# Nanobody mutations against a mercuric transport protein

The target is the mercuric transport protein periplasmic component from Candidatus Thioglobus sp.

Target sequence: MLCMMLLVGGSAVALEKLKMVSLAVPTMNCAMCPITVSKSLMNIPGVQIVDAQLEEGIVQVSFNDQVTGIDAMTYATKMAGYPSYLIKE

Starting nanobody, numbered sequentially along the chain: QVQLQESGGGLVQSGGSLRLSCAASRNISDWIVLGWYRQAPGNQRELVASILGDDSIKYVDSVKGRFTISRDIAENTVYLQMNSLNPEDTAVYYCKGAELSEDTAYRYWGKGTQVTVSS

Co-folded model of the target and the binder:
Amino acid sequence: MLCMMLLVGGSAVALEKLKMVSLAVPTMNCAMCPITVSKSLMNIPGVQIVDAQLEEGIVQVSFNDQVTGIDAMTYATKMAGYPSYLIKE
Amino acid sequence: QVQLQESGGGLVQSGGSLRLSCAASRNISDWIVLGWYRQAPGNQRELVASILGDDSIKYVDSVKGRFTISRDIAENTVYLQMNSLNPEDTAVYYCKGAELSEDTAYRYWGKGTQVTVSS
């Protein structure tokens, strides 16, 4: 029985360009809120770093845009009870 | 094109007070994050105070009890009342806001106003 060998470029992760976005989370107003928001985002495959900034009402997310995107992030925080919005300049 | 214009900065003696104003060029009722930041020479810009979309207010520890953030929606203006000023409060103060339009929050910064506190 012949198995098809897939070449997996393990080092390709280091070559992929991570994207970073900021999400406004206007209801993140309590000490536990950043924990819940961060957990909802960290559960998304492709999200690598989450920095929830309680006093600023924002969360910064670093992610692989070939795996996930903004809609998944805003949906996840909304389902956790914290609607979020992409920040643009 | 949205503009934020700070005013009210200047030179004040230690222990004095200043009131900063930030006038927006359009209605701020849809703005979900409003804040004041400051940057002293050689430092990174840091948050001072914010108003979140649920009207909750946050302050950094170094200004609690001395500074008050507020807004006047009718005048499209955000304020920072600064009391009991000391030389460590010397910085350029910037206004920031995020306006919600559909599913996107558009962020705007003011040009800054200098606050200098002499001993």
């Amino acid at each position: 029985m012949l198995c098809m060998m897939l070449l997996v470029g393990g080092s390709a992760v280091a070559l992929e360009k991570l994207k970073m976005v900021s999400l406004a989370v206007p209801t993140m107003n309590c000490a536990m809120c950043p924990i819940t928001v961060s957990k909802s985002l960290m559960n998304i495959p492709g999200v690598q770093i989450v920095d929830a900034q309680l006093e600023e009402g924002i969360v910064q997310v670093s992610f692989n845009d070939q795996v996930t995107g903004i809609d998944a992030m805003t949906y996840a925080t909304k389902m956790a009870g914290y609607p979020s919005y992409l920040i643009k300049e | 094109q949205v503009q934020l214009q700070e005013s009210g900065g200047g030179l004040v003696q230690s222990g004095g007070s200043l009131r900063l104003s930030c006038a927006a060029s359009r209605n701020i009722s849809d703005w979900i994050v409003l804040g004041w930041y400051r940057q002293a020479p050689g430092n990174q810009r840091e948050l001072v105070a914010s108003i979140l979309g649920d009207d909750s207010i946050k302050y950094v520890d170094s200004v609690k009890g001395r500074f008050t953030i507020s807004r006047d929606i009718a005048e499209n203006t955000v304020y920072l009342q600064m009391n009991s000023l000391n030389p460590e409060d010397t910085a350029v103060y910037y206004c920031k806001g995020a306006e919600l339009s559909e599913d996107t929050a558009y962020r705007y910064w003011g040009k800054g106003t200098q606050v200098t506190v002499s001993s």

All structures here were modeled, so every effect on binding is a prediction rather than a measurement.

## Design 1: Leu52→Phe + Lys58→Tyr

In the starting nanobody, the first reference, CDR2's Leu52 lay against target Asn29 and Gly57. Lys58 touched target Glu55 and Asn29, hydrogen-bonding to the latter's backbone.

Predicted binding was reduced, and the reference was kept. The complex could not be modeled reliably, leaving the cause unclear.

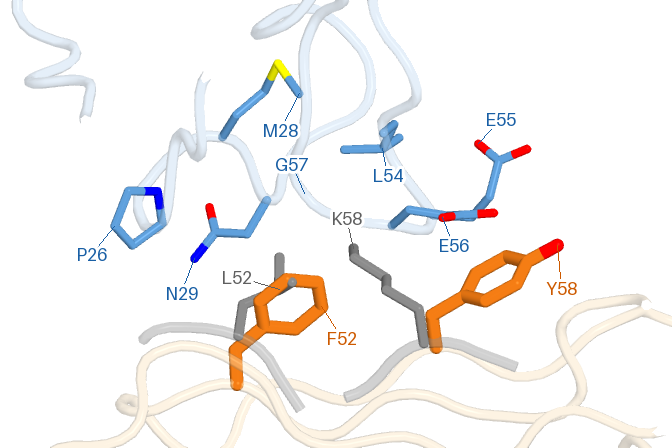
Leu52→Phe + Lys58→Tyr near target Asn29, Glu55 and Gly57, with old side chains gray, new ones orange and target residues blue. These views use one predicted model apiece and draw its polar contacts as dashes; the description keeps to bonds found in a majority of the models.

## Design 2: Lys58→Tyr + Glu102→Gly + Arg107→Pro

Lys58 contacted target Asn29 and Glu55. In CDR3, Glu102 grazed target Tyr85, while Arg107 touched target Ile87, shared a backbone hydrogen bond with Lys88 and formed a salt bridge with Glu89.

The combination was predicted to weaken binding greatly and was dropped. No dependable binding geometry emerged to show which mutation mattered.

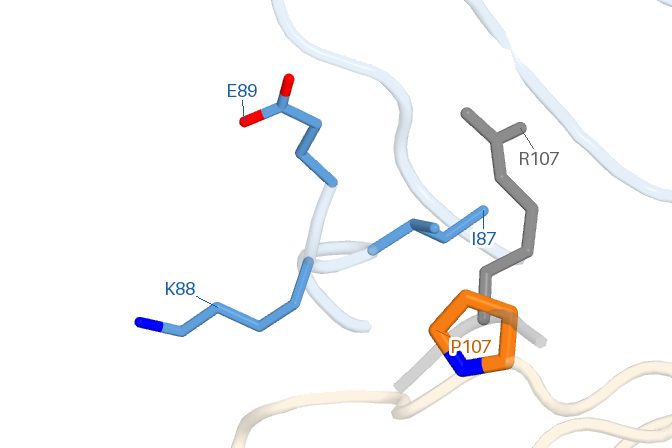
Arg107→Pro beside target Ile87, Lys88 and Glu89.

## Design 3: Gly53→Asp + Ala105→Thr + Tyr106→Phe

Gly53 brushed target Pro26. Ala105 touched target Ile87 and made backbone hydrogen bonds with Leu86 and Lys88, while Tyr106 rested on that same lysine.

These mutations were expected to hurt badly and were discarded. The nanobody's placement was uncertain, though larger side chains at 53 and 105 might have crowded the interface.

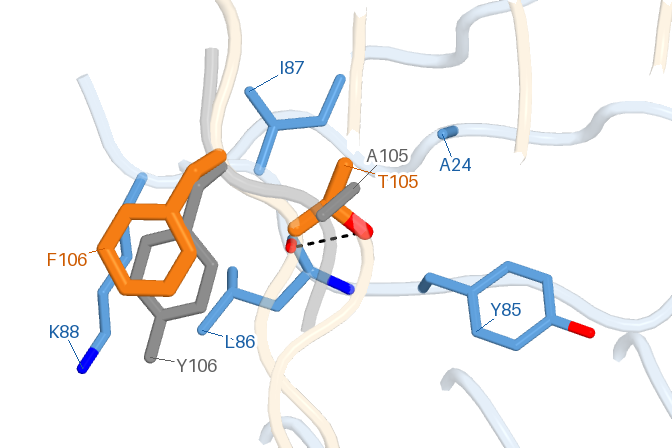
Ala105→Thr + Tyr106→Phe along target Leu86, Ile87 and Lys88.

## Design 4: Asp54→Pro + Asp103→Glu + Tyr106→Asp

Asp54 hydrogen-bonded to target Asn29, Asp103 skimmed target Tyr85 and Leu86, and Tyr106 leaned on target Lys88.

Predicted binding was sharply reduced, so the reference stood. Without a trustworthy model, losing the aspartate's hydrogen bond or the tyrosine's broad surface remained only possible explanations.

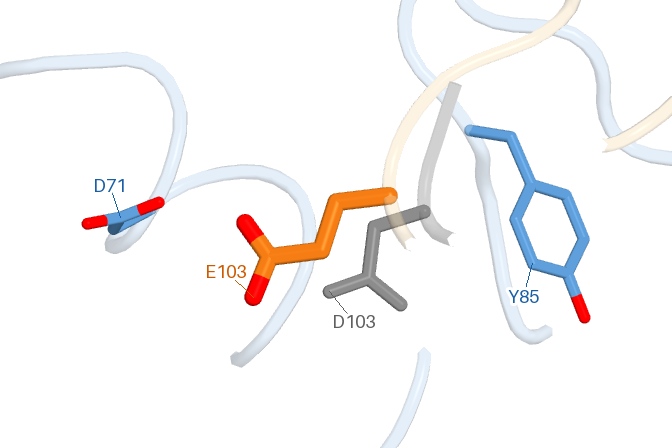
Asp103→Glu with target Asp71 and Tyr85.

## Design 5: Leu52→Phe + Thr104→Asp + Tyr106→Glu

Leu52 touched target Asn29 and Gly57, while Thr104 and Tyr106 both met target Lys88.

The design was predicted to weaken binding severely and was set aside. Its binding mode was unresolved, but the outcome suggested that acids near this lysine might be poor substitutes for packing against it.

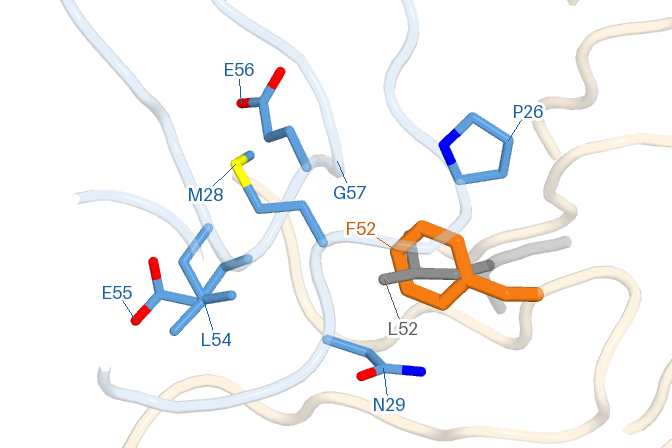
Leu52→Phe near target Asn29, Glu56 and Gly57.

## Design 6: Ser50→Ile + Asp103→Leu + Thr104→Arg

Ser50 hydrogen-bonded to the backbone of target Glu55. Asp103 lightly touched target Tyr85 and Leu86, and Thr104 contacted target Lys88.

The trio was expected to hurt considerably and was not kept. No reliable complex was obtained, although isoleucine lacks serine's hydrogen-bonding hydroxyl, and arginine may have repelled the target lysine.

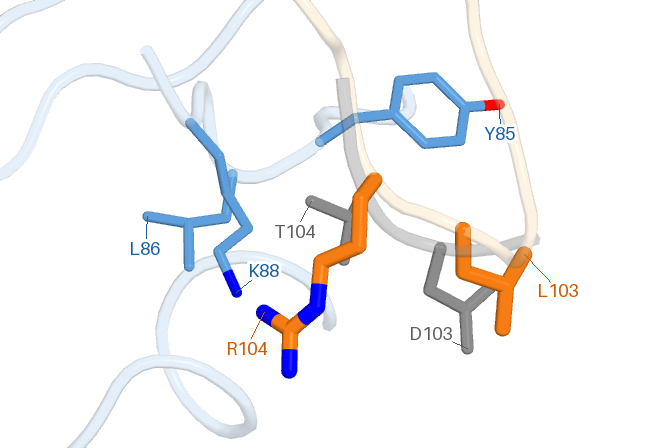
Asp103→Leu + Thr104→Arg beside target Tyr85, Leu86 and Lys88.

## Design 7: Lys58→Tyr + Thr104→Tyr

Lys58 spanned target Asn29 and Glu55, while Thr104 touched target Lys88.

Predicted binding was essentially unchanged, and the reference remained. Tyr104 reached target Leu86 as well as Lys88, but Tyr58 kept only Glu55, and the nanobody's Leu52 also lost target Asn29. Extra packing in CDR3 may have offset the losses in CDR2.

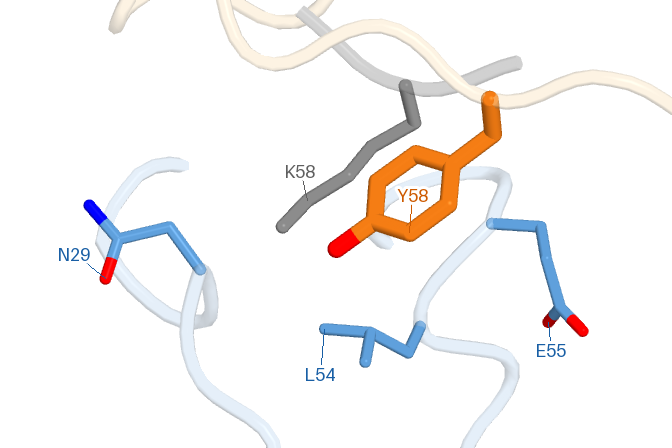
Lys58→Tyr near target Asn29, Leu54 and Glu55.

## Design 8: Ile32→Arg + Gly53→Ser + Leu100→Phe

CDR1's Ile32 sat against target Pro26 and Tyr85. Gly53 grazed the same proline, and Leu100 touched the same tyrosine.

Predicted binding was greatly reduced, and the mutations were dropped. The model was too uncertain to define new contacts, but added bulk and charge plausibly suited this largely nonpolar patch poorly.

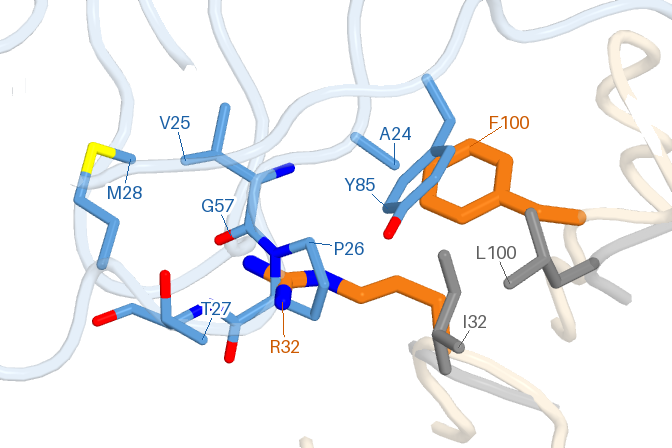
Ile32→Arg + Leu100→Phe, overlaid on the reference's pose, near target Pro26 and Tyr85.

## Design 9: Leu52→Phe + Ala98→Leu + Arg107→Pro

Leu52 contacted target Asn29 and Gly57, whereas Ala98 in CDR3 had no persistent partner. Arg107 engaged target Ile87, the Lys88 backbone and, through its salt bridge, Glu89.

Together these were predicted to strengthen binding greatly, and this design became the reference. Phe52 lay against target Glu56 and Gly57, while Leu98 and Pro107 both met target Ile87. Position 107 lost its salt bridge and hydrogen bond, and Asp54 stopped packing against target Asn29.

Hydrophobic burial of target Ile87 probably outweighed those losses. Phe52 and Pro107 had each appeared in unfavorable combinations, which made Leu98 a plausible contributor, though it was never tested alone.

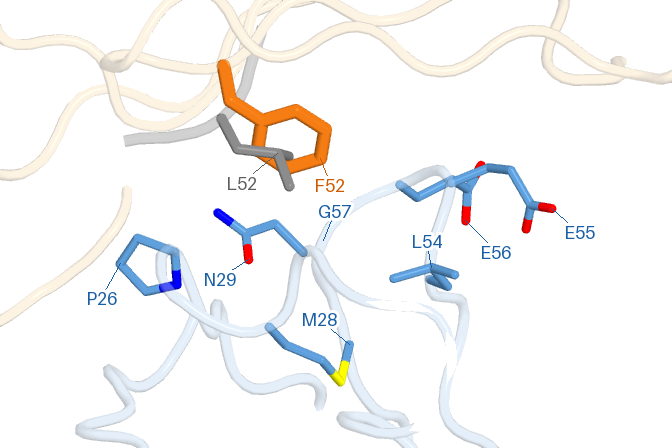
Leu52→Phe beside target Asn29, Glu56 and Gly57.

## Design 10: Thr104→Tyr + Pro107→Ala

Thr104 touched target Lys88, and Pro107 rested on target Ile87.

Predicted binding was improved, and both mutations entered the reference. Tyr104 covered target Leu86 and Lys88. Ala107, which has the backbone NH that proline lacks, restored the hydrogen bond with target Lys88. Either gain could have outweighed the loss of the nanobody's Lys58 hydrogen bond to target Asn29.

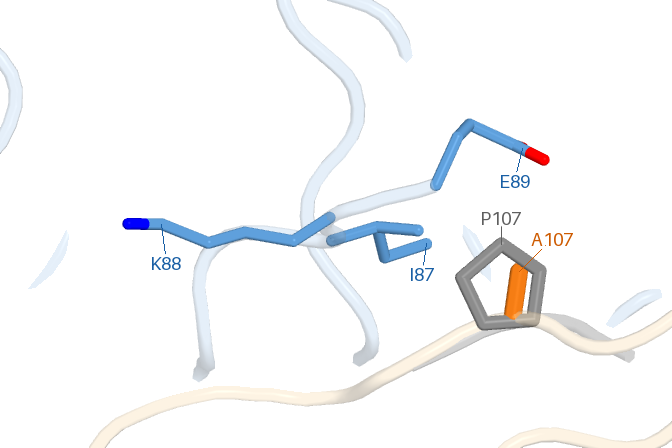
Pro107→Ala alongside target Ile87, Lys88 and Glu89.

## Design 11: Ile32→Val + Ala107→Met

Ile32 touched target Pro26, and Ala107 made its backbone bond with target Lys88.

The pair was expected to hurt and was not retained. Val32 still met Pro26, and Met107 kept the bond while adding target Ile87 and Glu89. The nanobody's Lys58 regained target Asn29, and Leu98 reached target Ile58. These added contacts did not explain the decline, though the smaller valine may have fitted less snugly.

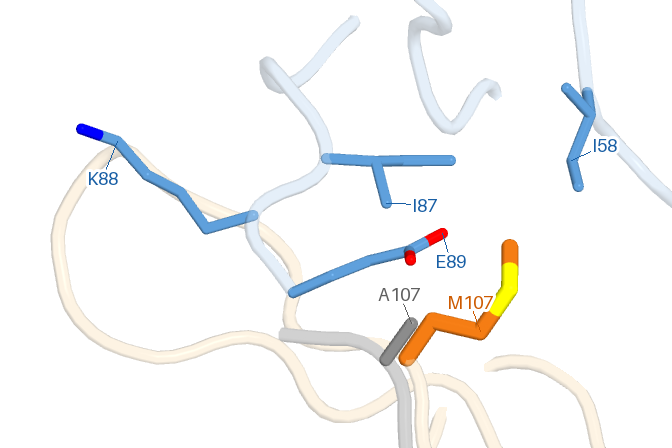
Ala107→Met near target Ile58, Ile87, Lys88 and Glu89.

## Design 12: Phe52→Asn + Tyr59→Lys

Phe52 covered target Glu56 and Gly57, while Tyr59 had no lasting target contact.

This design was predicted to weaken binding, so the reference was kept. Asn52 only brushed target Pro26, and Lys59 scarcely reached target Glu55. A small polar side chain probably could not replace the ring's packing over the exposed glycine backbone.

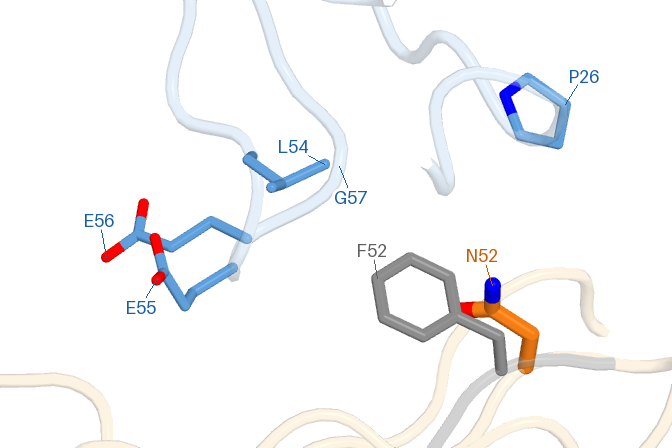
Phe52→Asn near target Pro26, Glu56 and Gly57.

## Design 13: Leu100→Phe + Tyr104→Phe

Leu100 lay against target Tyr85, and Tyr104 against target Leu86 and Lys88.

Predicted binding was reduced, and neither mutation was carried forward. Both phenylalanines kept the same partners, so the contacts offered no explanation. A ring may have fitted poorly at 100, as design 8 also hinted, or Tyr104's hydroxyl may have mattered.

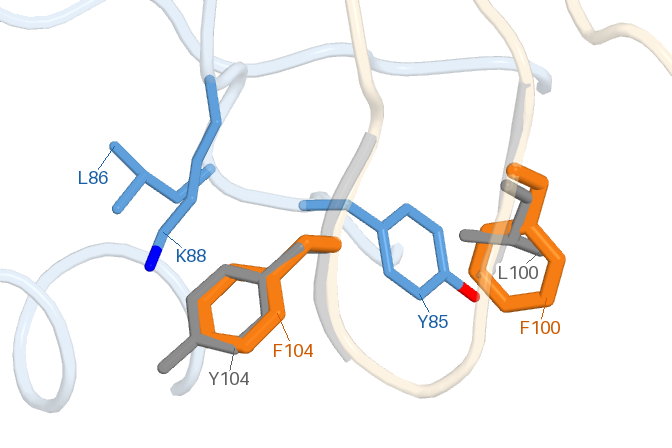
Leu100→Phe + Tyr104→Phe against target Tyr85, Leu86 and Lys88.

## Design 14: Tyr59→Phe + Asp103→Ile + Ala105→Val

Tyr59 had no steady partner, and Asp103 skimmed target Tyr85 and Leu86. Ala105 touched target Ile87 between its backbone bonds to Leu86 and Lys88.

The mutations were expected to hurt and were dropped. Phe59 and Ile103 gained nothing, while Val105 kept its predecessor's contacts and added target Ala24 and Tyr85. Like threonine in design 3, valine branches close to the backbone and may have been too bulky here.

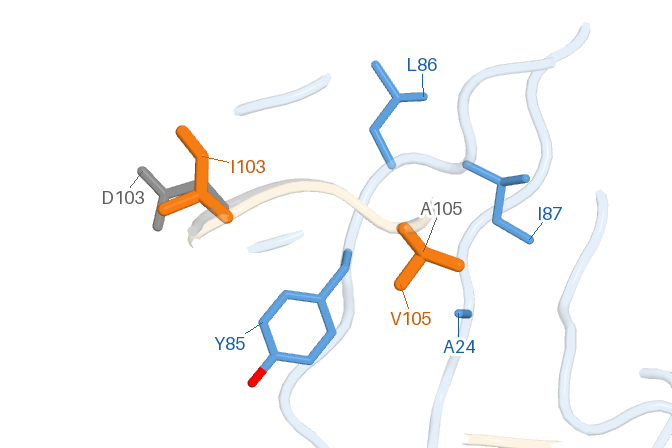
Asp103→Ile + Ala105→Val near target Ala24, Tyr85, Leu86 and Ile87.

## Design 15: Ser56→Arg + Lys58→Tyr

Ser56 in CDR2 made no consistent target contact, and Lys58 now touched only target Glu55.

The pair was predicted to strengthen binding and was adopted into the reference. Arg56 reached target Asn29, Tyr58 lay against target Glu55, and the nanobody's Phe52 also gained that glutamate. Unlike in designs 1 and 7, Lys58 had no hydrogen bond left to lose, so replacing it probably cost less, while the long arginine covered more of the target.

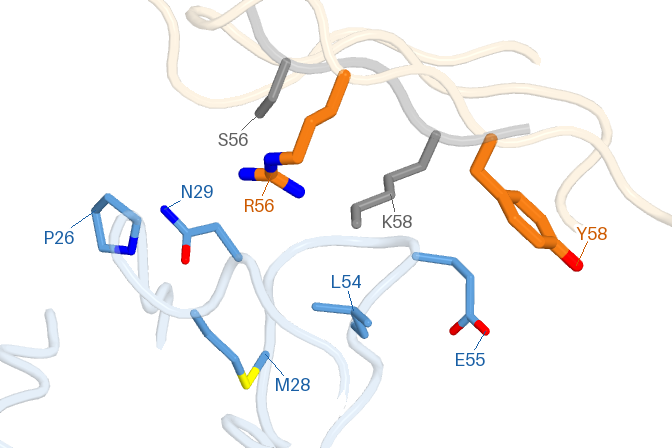
Ser56→Arg + Lys58→Tyr beside target Asn29 and Glu55.

## Design 16: Tyr104→Asp + Ala107→Asp

Tyr104 covered target Leu86 and Lys88. Ala107 bonded to the target's Lys88 backbone and now also touched Glu89.

Predicted binding was reduced, leaving the reference in place. Asp104 formed a salt bridge with target Lys88 but lost Leu86. Asp107 kept the backbone bond and touched target Ile87, but brought its negative charge near Glu89. Repulsion and lost packing probably cost more than the salt bridge returned.

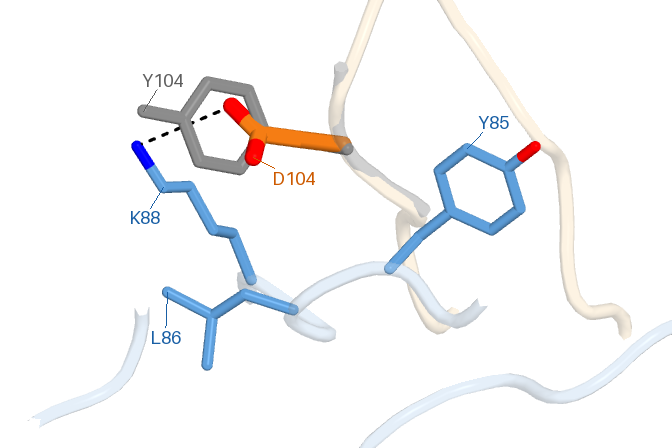
Tyr104→Asp near target Tyr85, Leu86 and Lys88.

## Design 17: Tyr58→Asn + Ala107→Leu

Tyr58 rested on target Glu55, while Ala107 contacted target Glu89 and the Lys88 backbone.

Predicted binding was about unchanged, and the reference was retained. Asn58 still touched Glu55, Leu107 added target Ile87 to the existing contacts, and the nanobody's Lys96 gained a salt bridge with target Glu56. Either both positions tolerated the substitutions or their effects canceled.

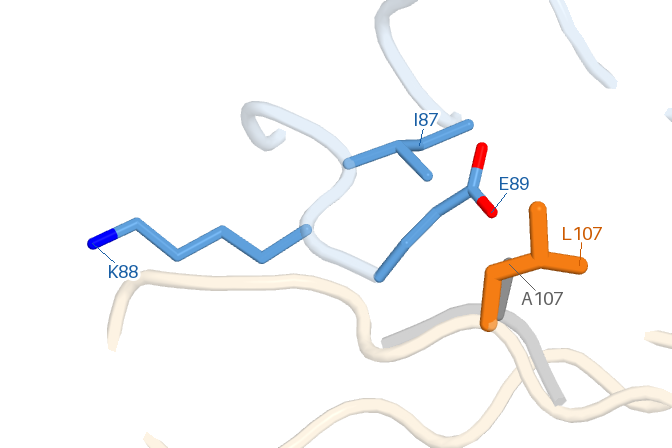
Ala107→Leu beside target Ile87, Lys88 and Glu89.

## What the predictions favor

Design 15 was the best overall, with a confidently modeled interface and predicted binding greatly improved over the start. It carried Leu52→Phe + Ser56→Arg + Lys58→Tyr + Ala98→Leu + Thr104→Tyr + Arg107→Ala.

Its sequence: QVQLQESGGGLVQSGGSLRLSCAASRNISDWIVLGWYRQAPGNQRELVASIFGDDRIYYVDSVKGRFTISRDIAENTVYLQMNSLNPEDTAVYYCKGLELSEDYAYAYWGKGTQVTVSS

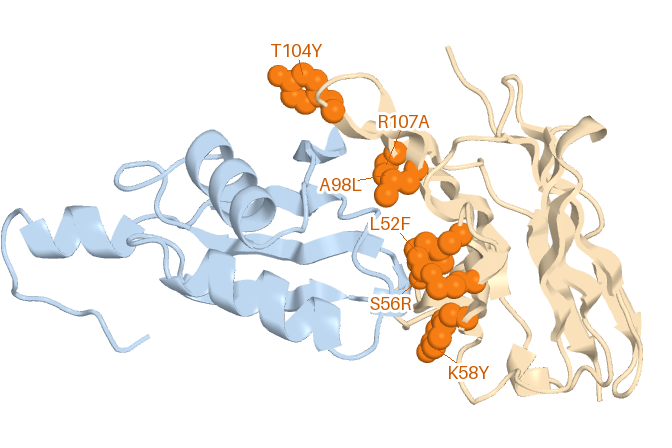
The whole final complex, with the target pale blue, the nanobody pale orange and side chains differing from the start as orange spheres.

Because mutations came in groups, individual preferences remained inferences. Along the target's Tyr85 to Lys88 strand, the predictions favored CDR3 backbone hydrogen bonds from a small Ala105 and a non-proline residue at 107. Packing surrounded those bonds: Leu98 on target Ile87, Leu100 on target Tyr85, Tyr104 on target Leu86 and Lys88, and Tyr106 on that lysine.

Around target Glu55 to Gly57, they favored an aromatic ring at nanobody position 52, supported by framework Tyr37 and Leu47 and by Ser50's hydrogen bond. Position 58 appeared more tolerant. The long Arg56 and nonpolar Ile32 covered target Asn29 and Pro26, respectively.

The predictions argued against charged residues at nanobody positions 32, 104 and 106, an acid at 107, branching at 105, phenylalanine at 100 and a small polar residue at 52. Overall, they favored well-fitted packing around paired backbones over simply adding salt bridges or contacts.